Mutations at the interface of a minibinder designed against CusF

A tryptophan on one strand of the target marked the site, which also took in a methionine-bearing strand and the neighbouring loops. The target was CusF, a copper and silver efflux protein from Sphingomonadales, and the binder had 79 residues. All structures and binding effects described here were predicted by computation, and none was measured in a laboratory.

Target sequence: MKTKCILAASAVVLMAVGACSPEADKQQTPAPKETTAAAPASVQRGKGEGKITAIDTAKGTVTLDHGEIAALKWPPMTMGFEASADLLKGLKVGDRVAFELDWDGAKGRITRIEALPAS

Starting binder sequence: SKKDRDYIVSGYYMGGIVYLAVSKGGRNLPMPAEKEEVDEEFEEFKERARENIDFDSEEEFEDAMKEFEDFIEEVKNDN

Predicted structure:
């Protein structure tokens, strides 16, 4: 995300009386930063299928070579996700799985995962 | 050929959007970027990767970045 030159507000508040904004010469922090609360919690649910390429139960992670996750607009990729040891119980590297995850913008957390039947 | 590395580099291009991702441990660092902005976004991405991904050596970091750079070049050649 690039900042535009038009700033409209802040360096220009070199006390400047710029036509860019009504000049309240204090630091015009947008009042409450809670404006972000207008957006809901940005947890998005996705579903996919893939193959387990690594499991680390001590760190609580699983690596999946997965196909498209359309709800998140993710292409086929290999990624590591957080997953509780309970969810990973009985799974092993090489298993094909169907899974669901919650994505919060930085981390993906597996919420369901189960082995697919042999084809 | 599988190298002995413990990080994952992925790239995908669709619809004018470049998708890069590096994963190690429980961290994912995805970078969707429009093709026209990918160079600027990639420079920021490299800094974030250096800070957030624990590469074993500077050579490993450089090798991972080369993989992304090669992928970006391929995308740019796809007119």
């Amino acid at each position: 995300m690039k900042t535009k030159c038009i700033l409209a507000a802040s360096a220009v508040v070199l006390m400047a009386v710029g036509a860019c904004s009504p000049e309240a010469d204090k630091q015009q922090t947008p009042a409450p930063k809670e404006t972000t609360a207008a957006a809901p919690a940005s947890v998005q649910r996705g579903k996919g299928e893939g193959k387990i390429t690594a499991i680390d139960t001590a760190k609580g992670t699983v690596t999946l070579d997965h196909g498209e996750i359309a709800a998140l607009k993710w292409p086929p990729m290999t990624m590591g996700f957080e997953a509780s040891a309970d969810l990973l119980k009985g799974l092993k590297v090489g298993d094909r799985v169907a899974f669901e995850l919650d994505w919060d913008g930085a981390k993906g957390r597996i919420t369901r995962i189960e082995a697919l039947p042999a084809s | 050929s599988k190298k002995d590395r413990d990080y994952i580099v992925s790239g995908y291009y669709m619809g004018g959007i470049v998708y890069l991702a590096v994963s190690k441990g429980g961290r994912n660092l995805p970078m969707p970027a429009e093709k026209e902005e990918v160079d600027e976004e990639f420079e920021e991405f490299k800094e974030r990767a250096r800070e957030n991904i624990d590469f074993d050596s500077e050579e490993e970091f450089e090798d991972a970045m080369k993989e992304f750079e090669d992928f970006i070049e391929e995308v740019k050649n796809d007119n």

The starting binder met CusF through its strands. On the first, I8 lay against target T63 and T78, S10 touched target M77 and hydrogen-bonded to the T78 backbone, and Y12 covered target P75 and P76. On the second, Y19 rested on target P75 and A21 on target M77. On the third, N28 and P30 touched the tryptophan, target W103, and N28 hydrogen-bonded to the backbone of target G80 and G108. All mutations were made in the binder, and each variant was compared with the best design so far.

In round 1, Y19→V/L20→Q/N28→Q weakened predicted binding. The variant could not be placed reliably on CusF. Valine removed the ring that had rested on target P75, and the longer glutamine at 28 may have misaligned the bonds to target G80 and G108. Binder L20 had only grazed target M77. The individual effects could not be separated.

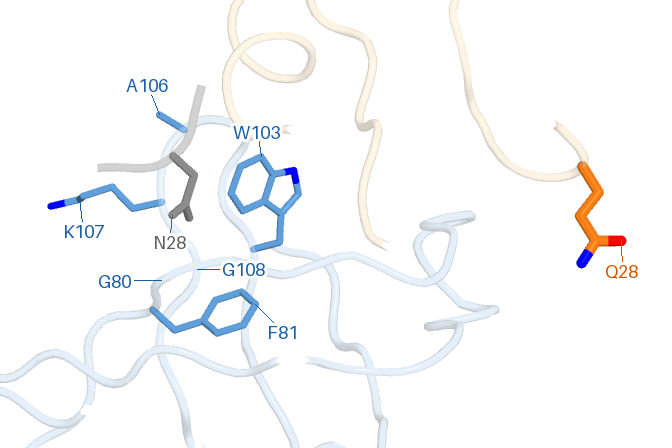
Binder N28→Q near target G80, W103 and G108, with the old side chain in gray, the new one in orange and target residues in blue. The close-ups each come from a single predicted structure, whose polar contacts are dashed; only those that persist from model to model count as bonds in the text.

Round 2 tested S23→L/G25→T, and the predicted effect was negative. Binder S23, on the second strand, had skimmed target T78, M79 and G80, while loop residue G25 had brushed target T61 and G80. No dependable complex emerged, so crowding by the larger side chains was only a possible explanation.

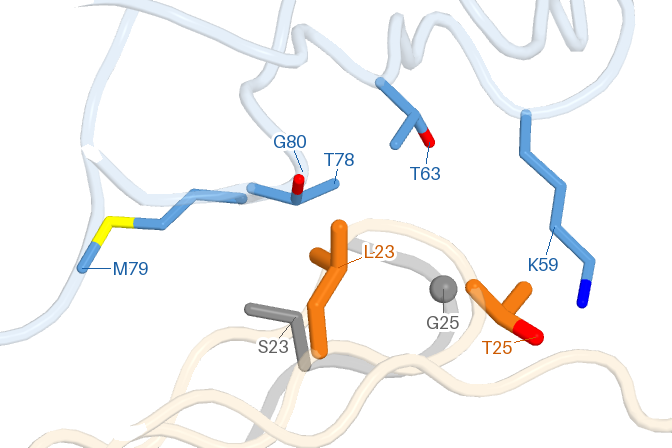
Binder S23→L/G25→T near target K59, T78, M79 and G80.

With I8→A/S10→Y in round 3, predicted binding was weaker, and the binder's placement was uncertain. Alanine probably covered less of target T63 and T78, and tyrosine was unlikely to reproduce the short reach of serine to the T78 backbone. The starting design remained the best so far.

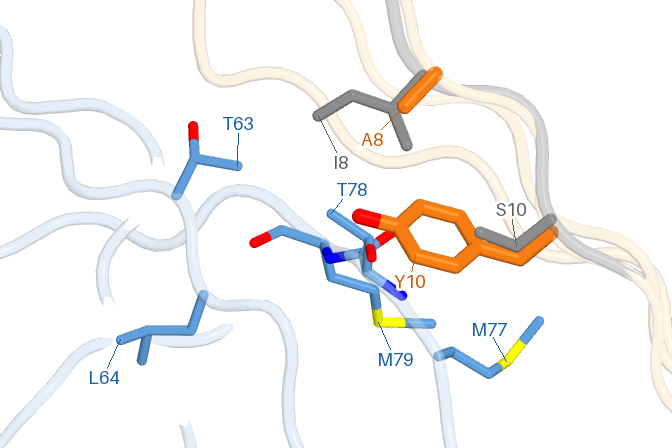
Binder I8→A/S10→Y near target T63, M77 and T78.

Round 4 introduced P30→I, which strengthened predicted binding. Proline had touched only target W103, whereas isoleucine reached target W74, M77 and W103. Binder N28 also gained contact with target M79. The branched hydrocarbon appeared to fit this aromatic and methionine surface more fully, and it was carried forward.

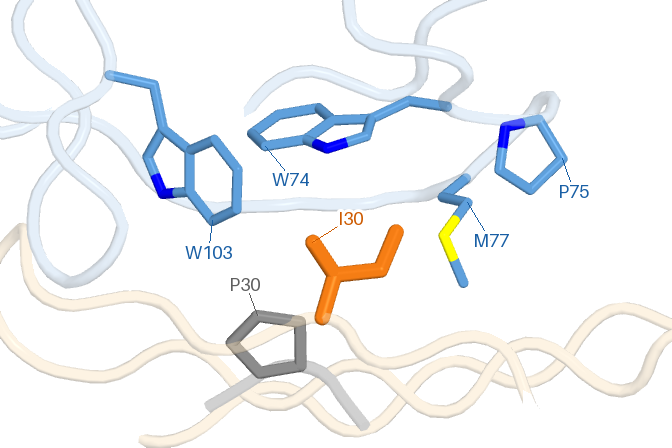
Binder P30→I near target W74, M77 and W103.

K3→P/G25→D, in round 5, left predicted binding about the same. Loop position 3 had no lasting target contact in either form. Binder D25 formed a salt bridge with target K59, but binder N28 lost its bond to the target G108 backbone, perhaps offsetting the gain. Neither mutation was kept.

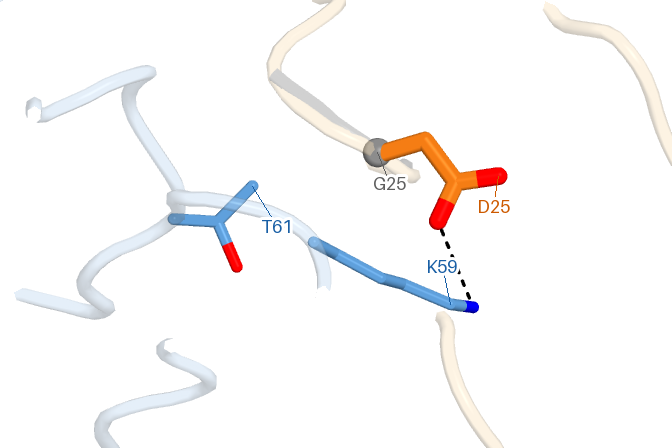
Binder G25→D near target K59 and T61.

In round 6, the predicted effect of D6→P/A21→F/N28→S was strongly negative. No reliable pose was found. Proline removed the charge that had paired the binder's loop with target K59, and phenylalanine may have been too bulky against target M77. Serine probably could not maintain the hydrogen bonds from binder N28 to target G80, G108 and W103.

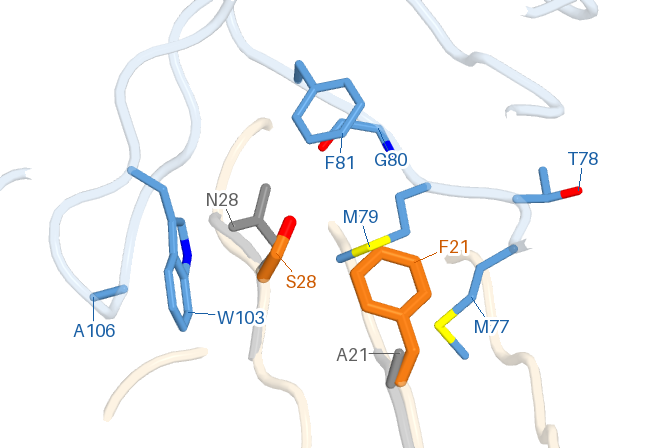
Binder A21→F/N28→S near target M77, M79, G80 and W103.

Round 7 combined S10→N/N28→D and gave weaker predicted binding. Binder N10 preserved the contacts of serine, but D28 lost the hydrogen bonds to target G80, G108 and W103, retaining the main-chain bond to target A106. The pose shifted, separating binder I8 from target T63 and binder A21 from target M77. Aspartate lacks the side-chain hydrogen-bond donor of asparagine, a plausible cause that was not tested alone.

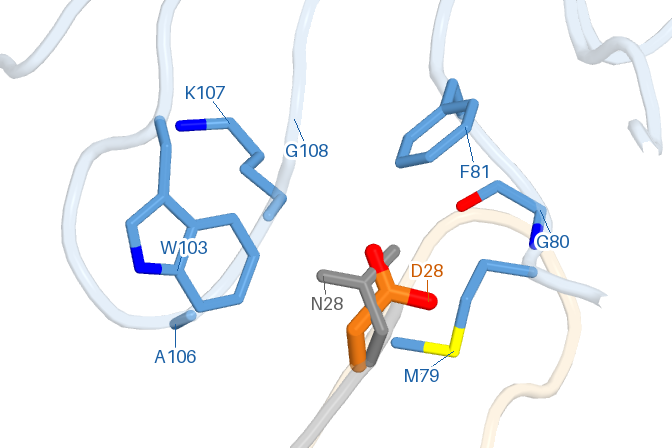
Binder N28→D near target G80, W103, A106 and G108.

The predicted effect of E44→R in round 8 was roughly neutral. Neither residue at this first-helix position engaged CusF steadily, although the pose moved and binder N28 gained contact with target F81. The mutation was not retained.

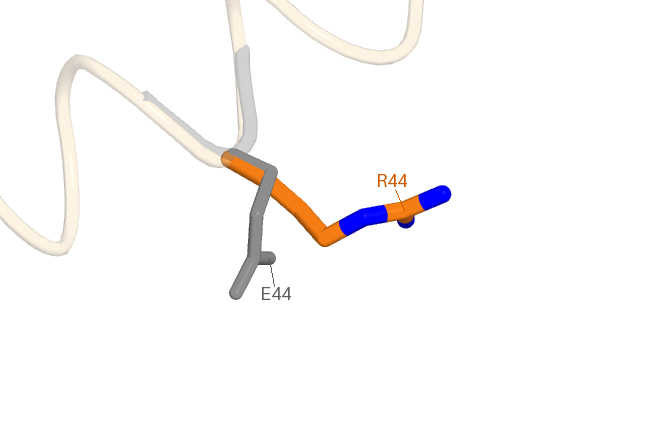
Binder E44→R, with no target residue close enough to be drawn.

After S23→M/R48→T in round 9, predicted binding was much weaker, and no trustworthy pose remained. In the best design so far, S23 had nestled against target M79 and hydrogen-bonded to the G80 backbone. Methionine added bulk and removed the hydroxyl, which may have spoiled that fit. Binder R48 had no steady target contact, but an effect through its helix remained possible.

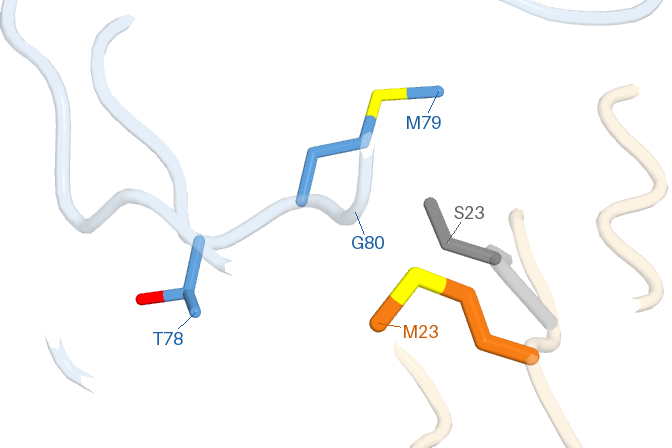
Binder S23→M near target T78, M79 and G80.

Round 10, D6→Q/Y12→W, had a large negative predicted effect. Glutamine could not form the salt bridge with target K59, and tryptophan may have fitted target P75 and P76 less well than tyrosine. The modelled complex was too uncertain to distinguish these explanations.

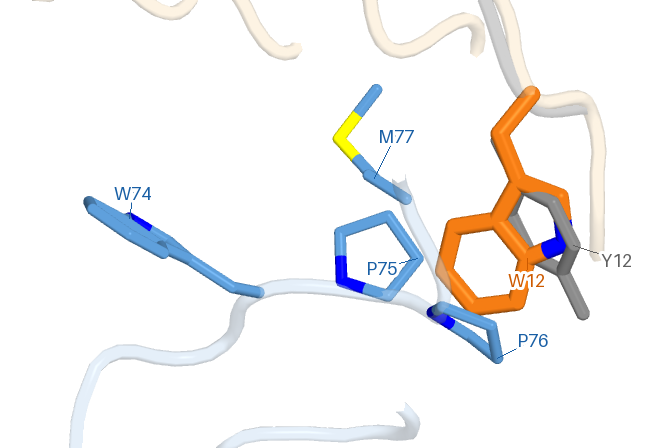
Binder Y12→W near target W74, P75, P76 and M77.

In round 11, Y19→F made predicted binding weaker. The ring still lay on target P75 and now touched M77 as well, while binder N28 lost its bond to target G108. The result suggested that the tyrosine hydroxyl was useful, although its local contacts did not show why.

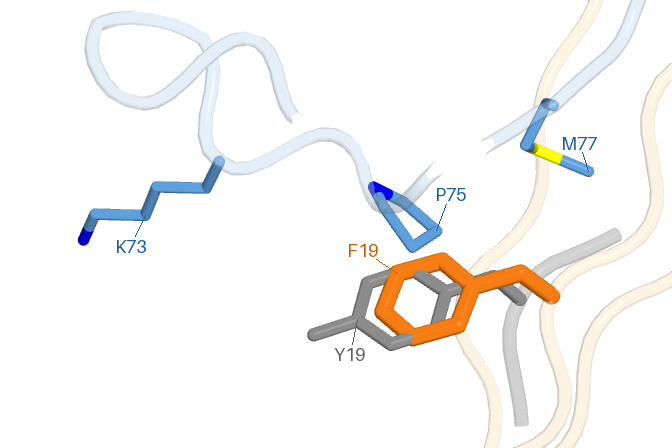
Binder Y19→F near target K73, P75 and M77.

I30→N followed in round 12 and sharply weakened predicted binding. The variant had no well-defined pose. A polar amide was presumably a poor replacement for hydrocarbon against target W74, M77 and W103, consistent with the earlier gain from isoleucine.

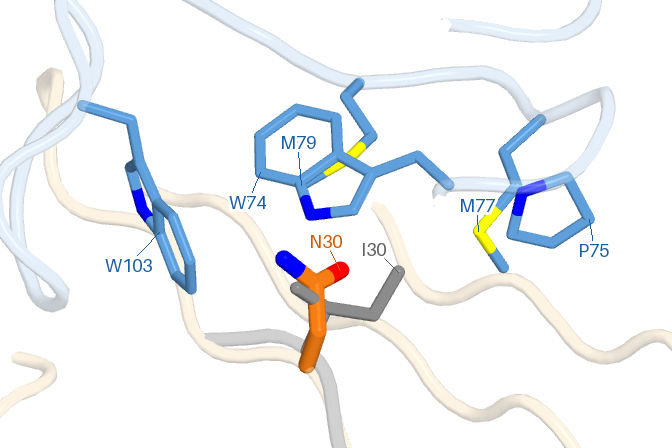
Binder I30→N near target W74, M77 and W103.

For G26→Y/R48→G in round 13, the predicted effect was negative. Tyrosine in the binder's loop reached target T61 and E82, but the pose shifted, and binder positions 26 and 28 both lost their bonds to the target G108 backbone. The new contacts may not have repaid that loss. Glycine at 48, without steady target contact, might also have loosened the first helix.

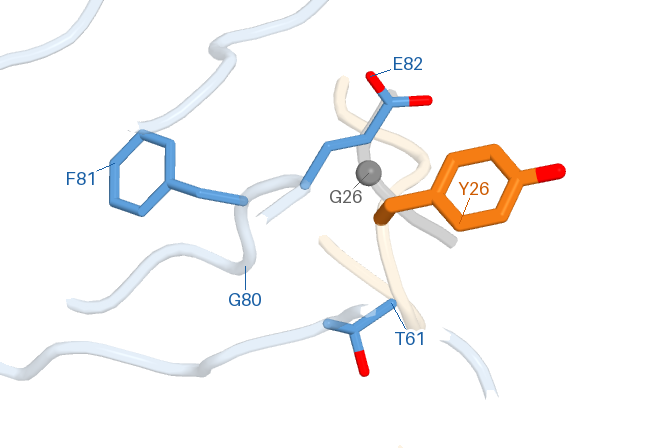
Binder G26→Y near target T61, G80 and E82.

Round 14 tested Y19→W/E44→R/F68→A, and the predicted effect was positive. Binder W19 spanned target P75 and M77, while helix positions 44 and 68 had no steady target contact. In the shifted pose, binder I30 gained target M79, and binder S10 and A21 lost target M77. Reaching M77 had not sufficed for phenylalanine at 19, so any benefit from tryptophan may have come from its larger ring or polar NH. Although E44→R alone had been neutral, the other mutations were not isolated. All three were carried forward.

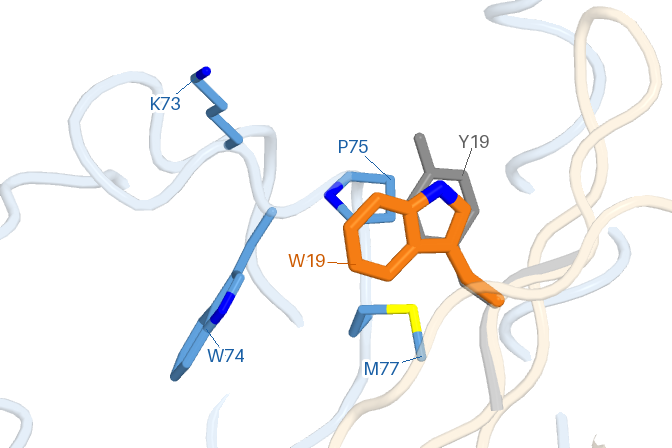
Binder Y19→W near target W74, P75 and M77.

With K2→N/E34→P in round 15, predicted binding was essentially unchanged. The pose moved, but neither loop position 2 nor third-strand position 34 held a target contact before or after. The pair was not kept.

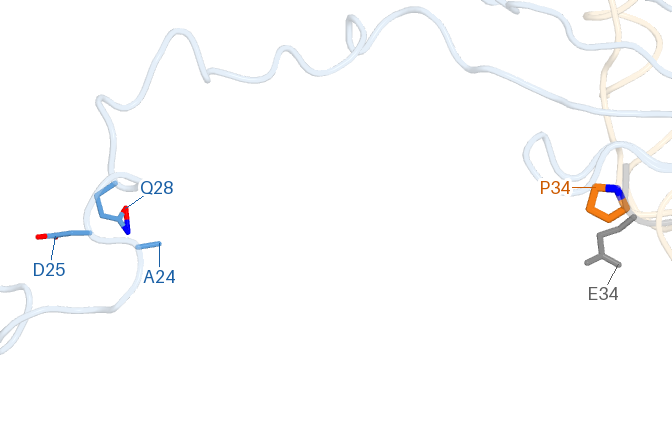
Binder E34→P with target A24, D25 and Q28.

In round 16, S10→L/L20→Y/N28→L gave far weaker predicted binding and no credible placement. Leucine side chains could not replace the hydrogen bonds from binder S10 and N28 to the backbone of target T78 and G80, a likely source of the loss. Tyrosine also added bulk at position 20, which had scarcely reached target M77.

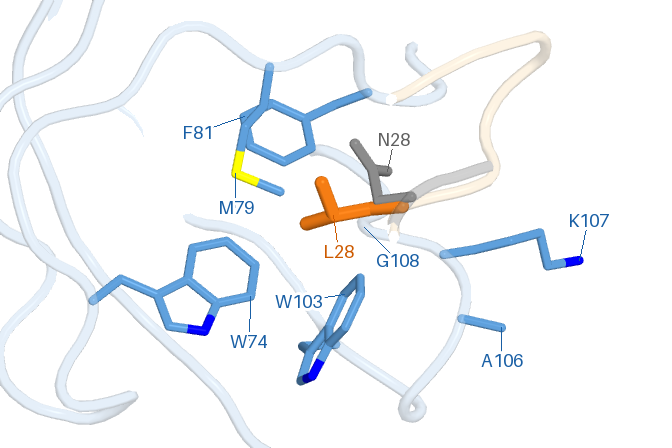
Binder N28→L near target M79, F81, W103 and A106.

Round 17 examined E34→P alone, with no appreciable predicted effect. The position again formed no persistent contact with CusF, and the round 14 variant stayed the best design so far.

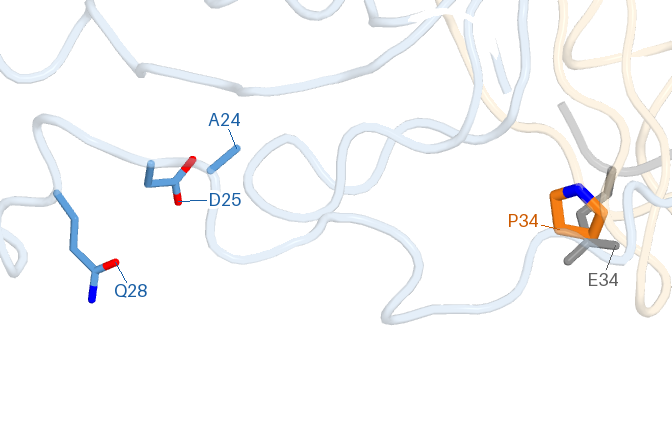
Binder E34→P shown with target residues A24, D25 and Q28.

P32→R/A49→V, in round 18, produced stronger predicted binding. Neither position, on the third strand and first helix respectively, contacted the target steadily. As the pose shifted, binder A21 gained target M79 and regained M77, and binder S23 settled against target G80. Binder R27, N28 and I30 lost packing against target K107, W103 and M79, respectively. The benefit appeared indirect and was not clearly explained by these exchanges. Both mutations were kept.

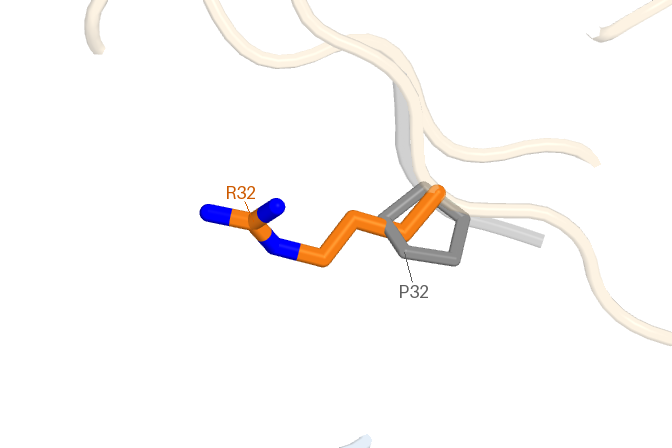
Binder P32→R, with no target residue near enough to be drawn.

In round 19, I8→T/A68→F had a strongly negative predicted effect. The smaller, more polar threonine kept contact with target T78 but lost T63. The pose changed, binder N28 lost its hydrogen bonding to target W103, and binder N52 left target A106. Poorer packing at position 8 was a plausible cause, although restoring F68 in the binder's second helix could have acted indirectly.

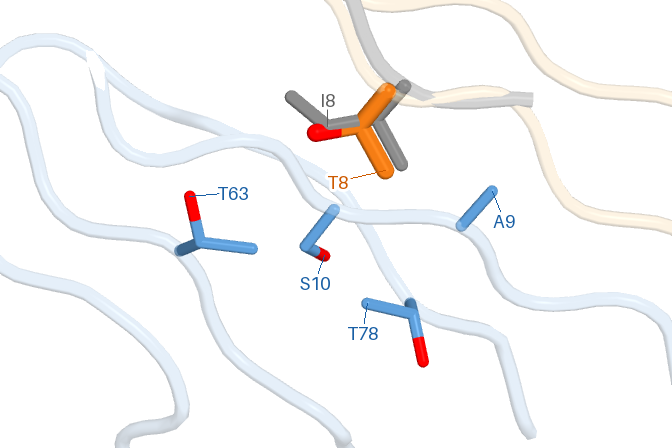
Binder I8→T with target residues including T63 and T78.

The best design overall was the round 18 variant, carrying Y19→W/P30→I/P32→R/E44→R/A49→V/F68→A. Its predicted binding was much stronger than that of the starting binder, and its interface was modelled with confidence.

Final binder sequence: SKKDRDYIVSGYYMGGIVWLAVSKGGRNLIMRAEKEEVDEEFERFKERVRENIDFDSEEEFEDAMKEAEDFIEEVKNDN

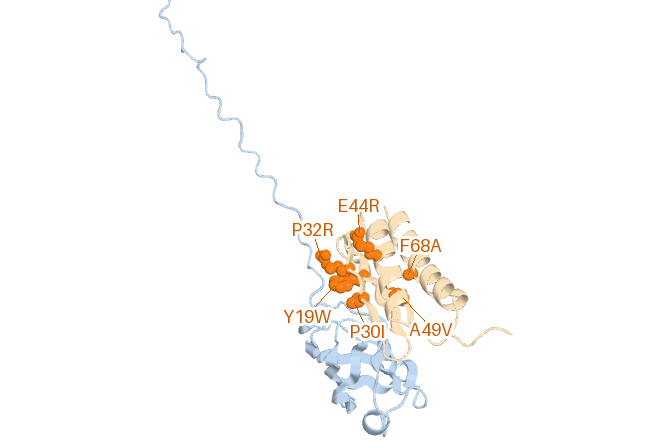
The whole final complex, with the target in pale blue, the binder in pale orange and side chains that differ from the start as orange spheres.

Taken together, the predictions favored a binder that combined nonpolar packing with hydrogen bonds to the target backbone. The clearest preference was at binder position 30, where isoleucine against target W74, M77 and W103 outperformed both proline and asparagine. The favored surface also had isoleucine at 8 against target T63 and T78, tyrosine at 12 over target P75 and P76, and tryptophan or tyrosine at 19 beside target P75. Small residues completed it: serines at 10 and 23 bonded to the backbone of target T78 and G80, alanine at 21 faced the methionines, and glycine at 26 paired with target G108. Binder N28 linked target G80, W103, A106 and G108, and binder D6 supplied a negative charge for target K59.

The predictions disfavored phenylalanine at binder position 19 and a polar amide at 30. Variants that enlarged positions 10, 21, 23 or 26, shortened I8, removed the charge of D6 or replaced N28 also fared worse, although that evidence came from combined mutations and was less certain for any one position.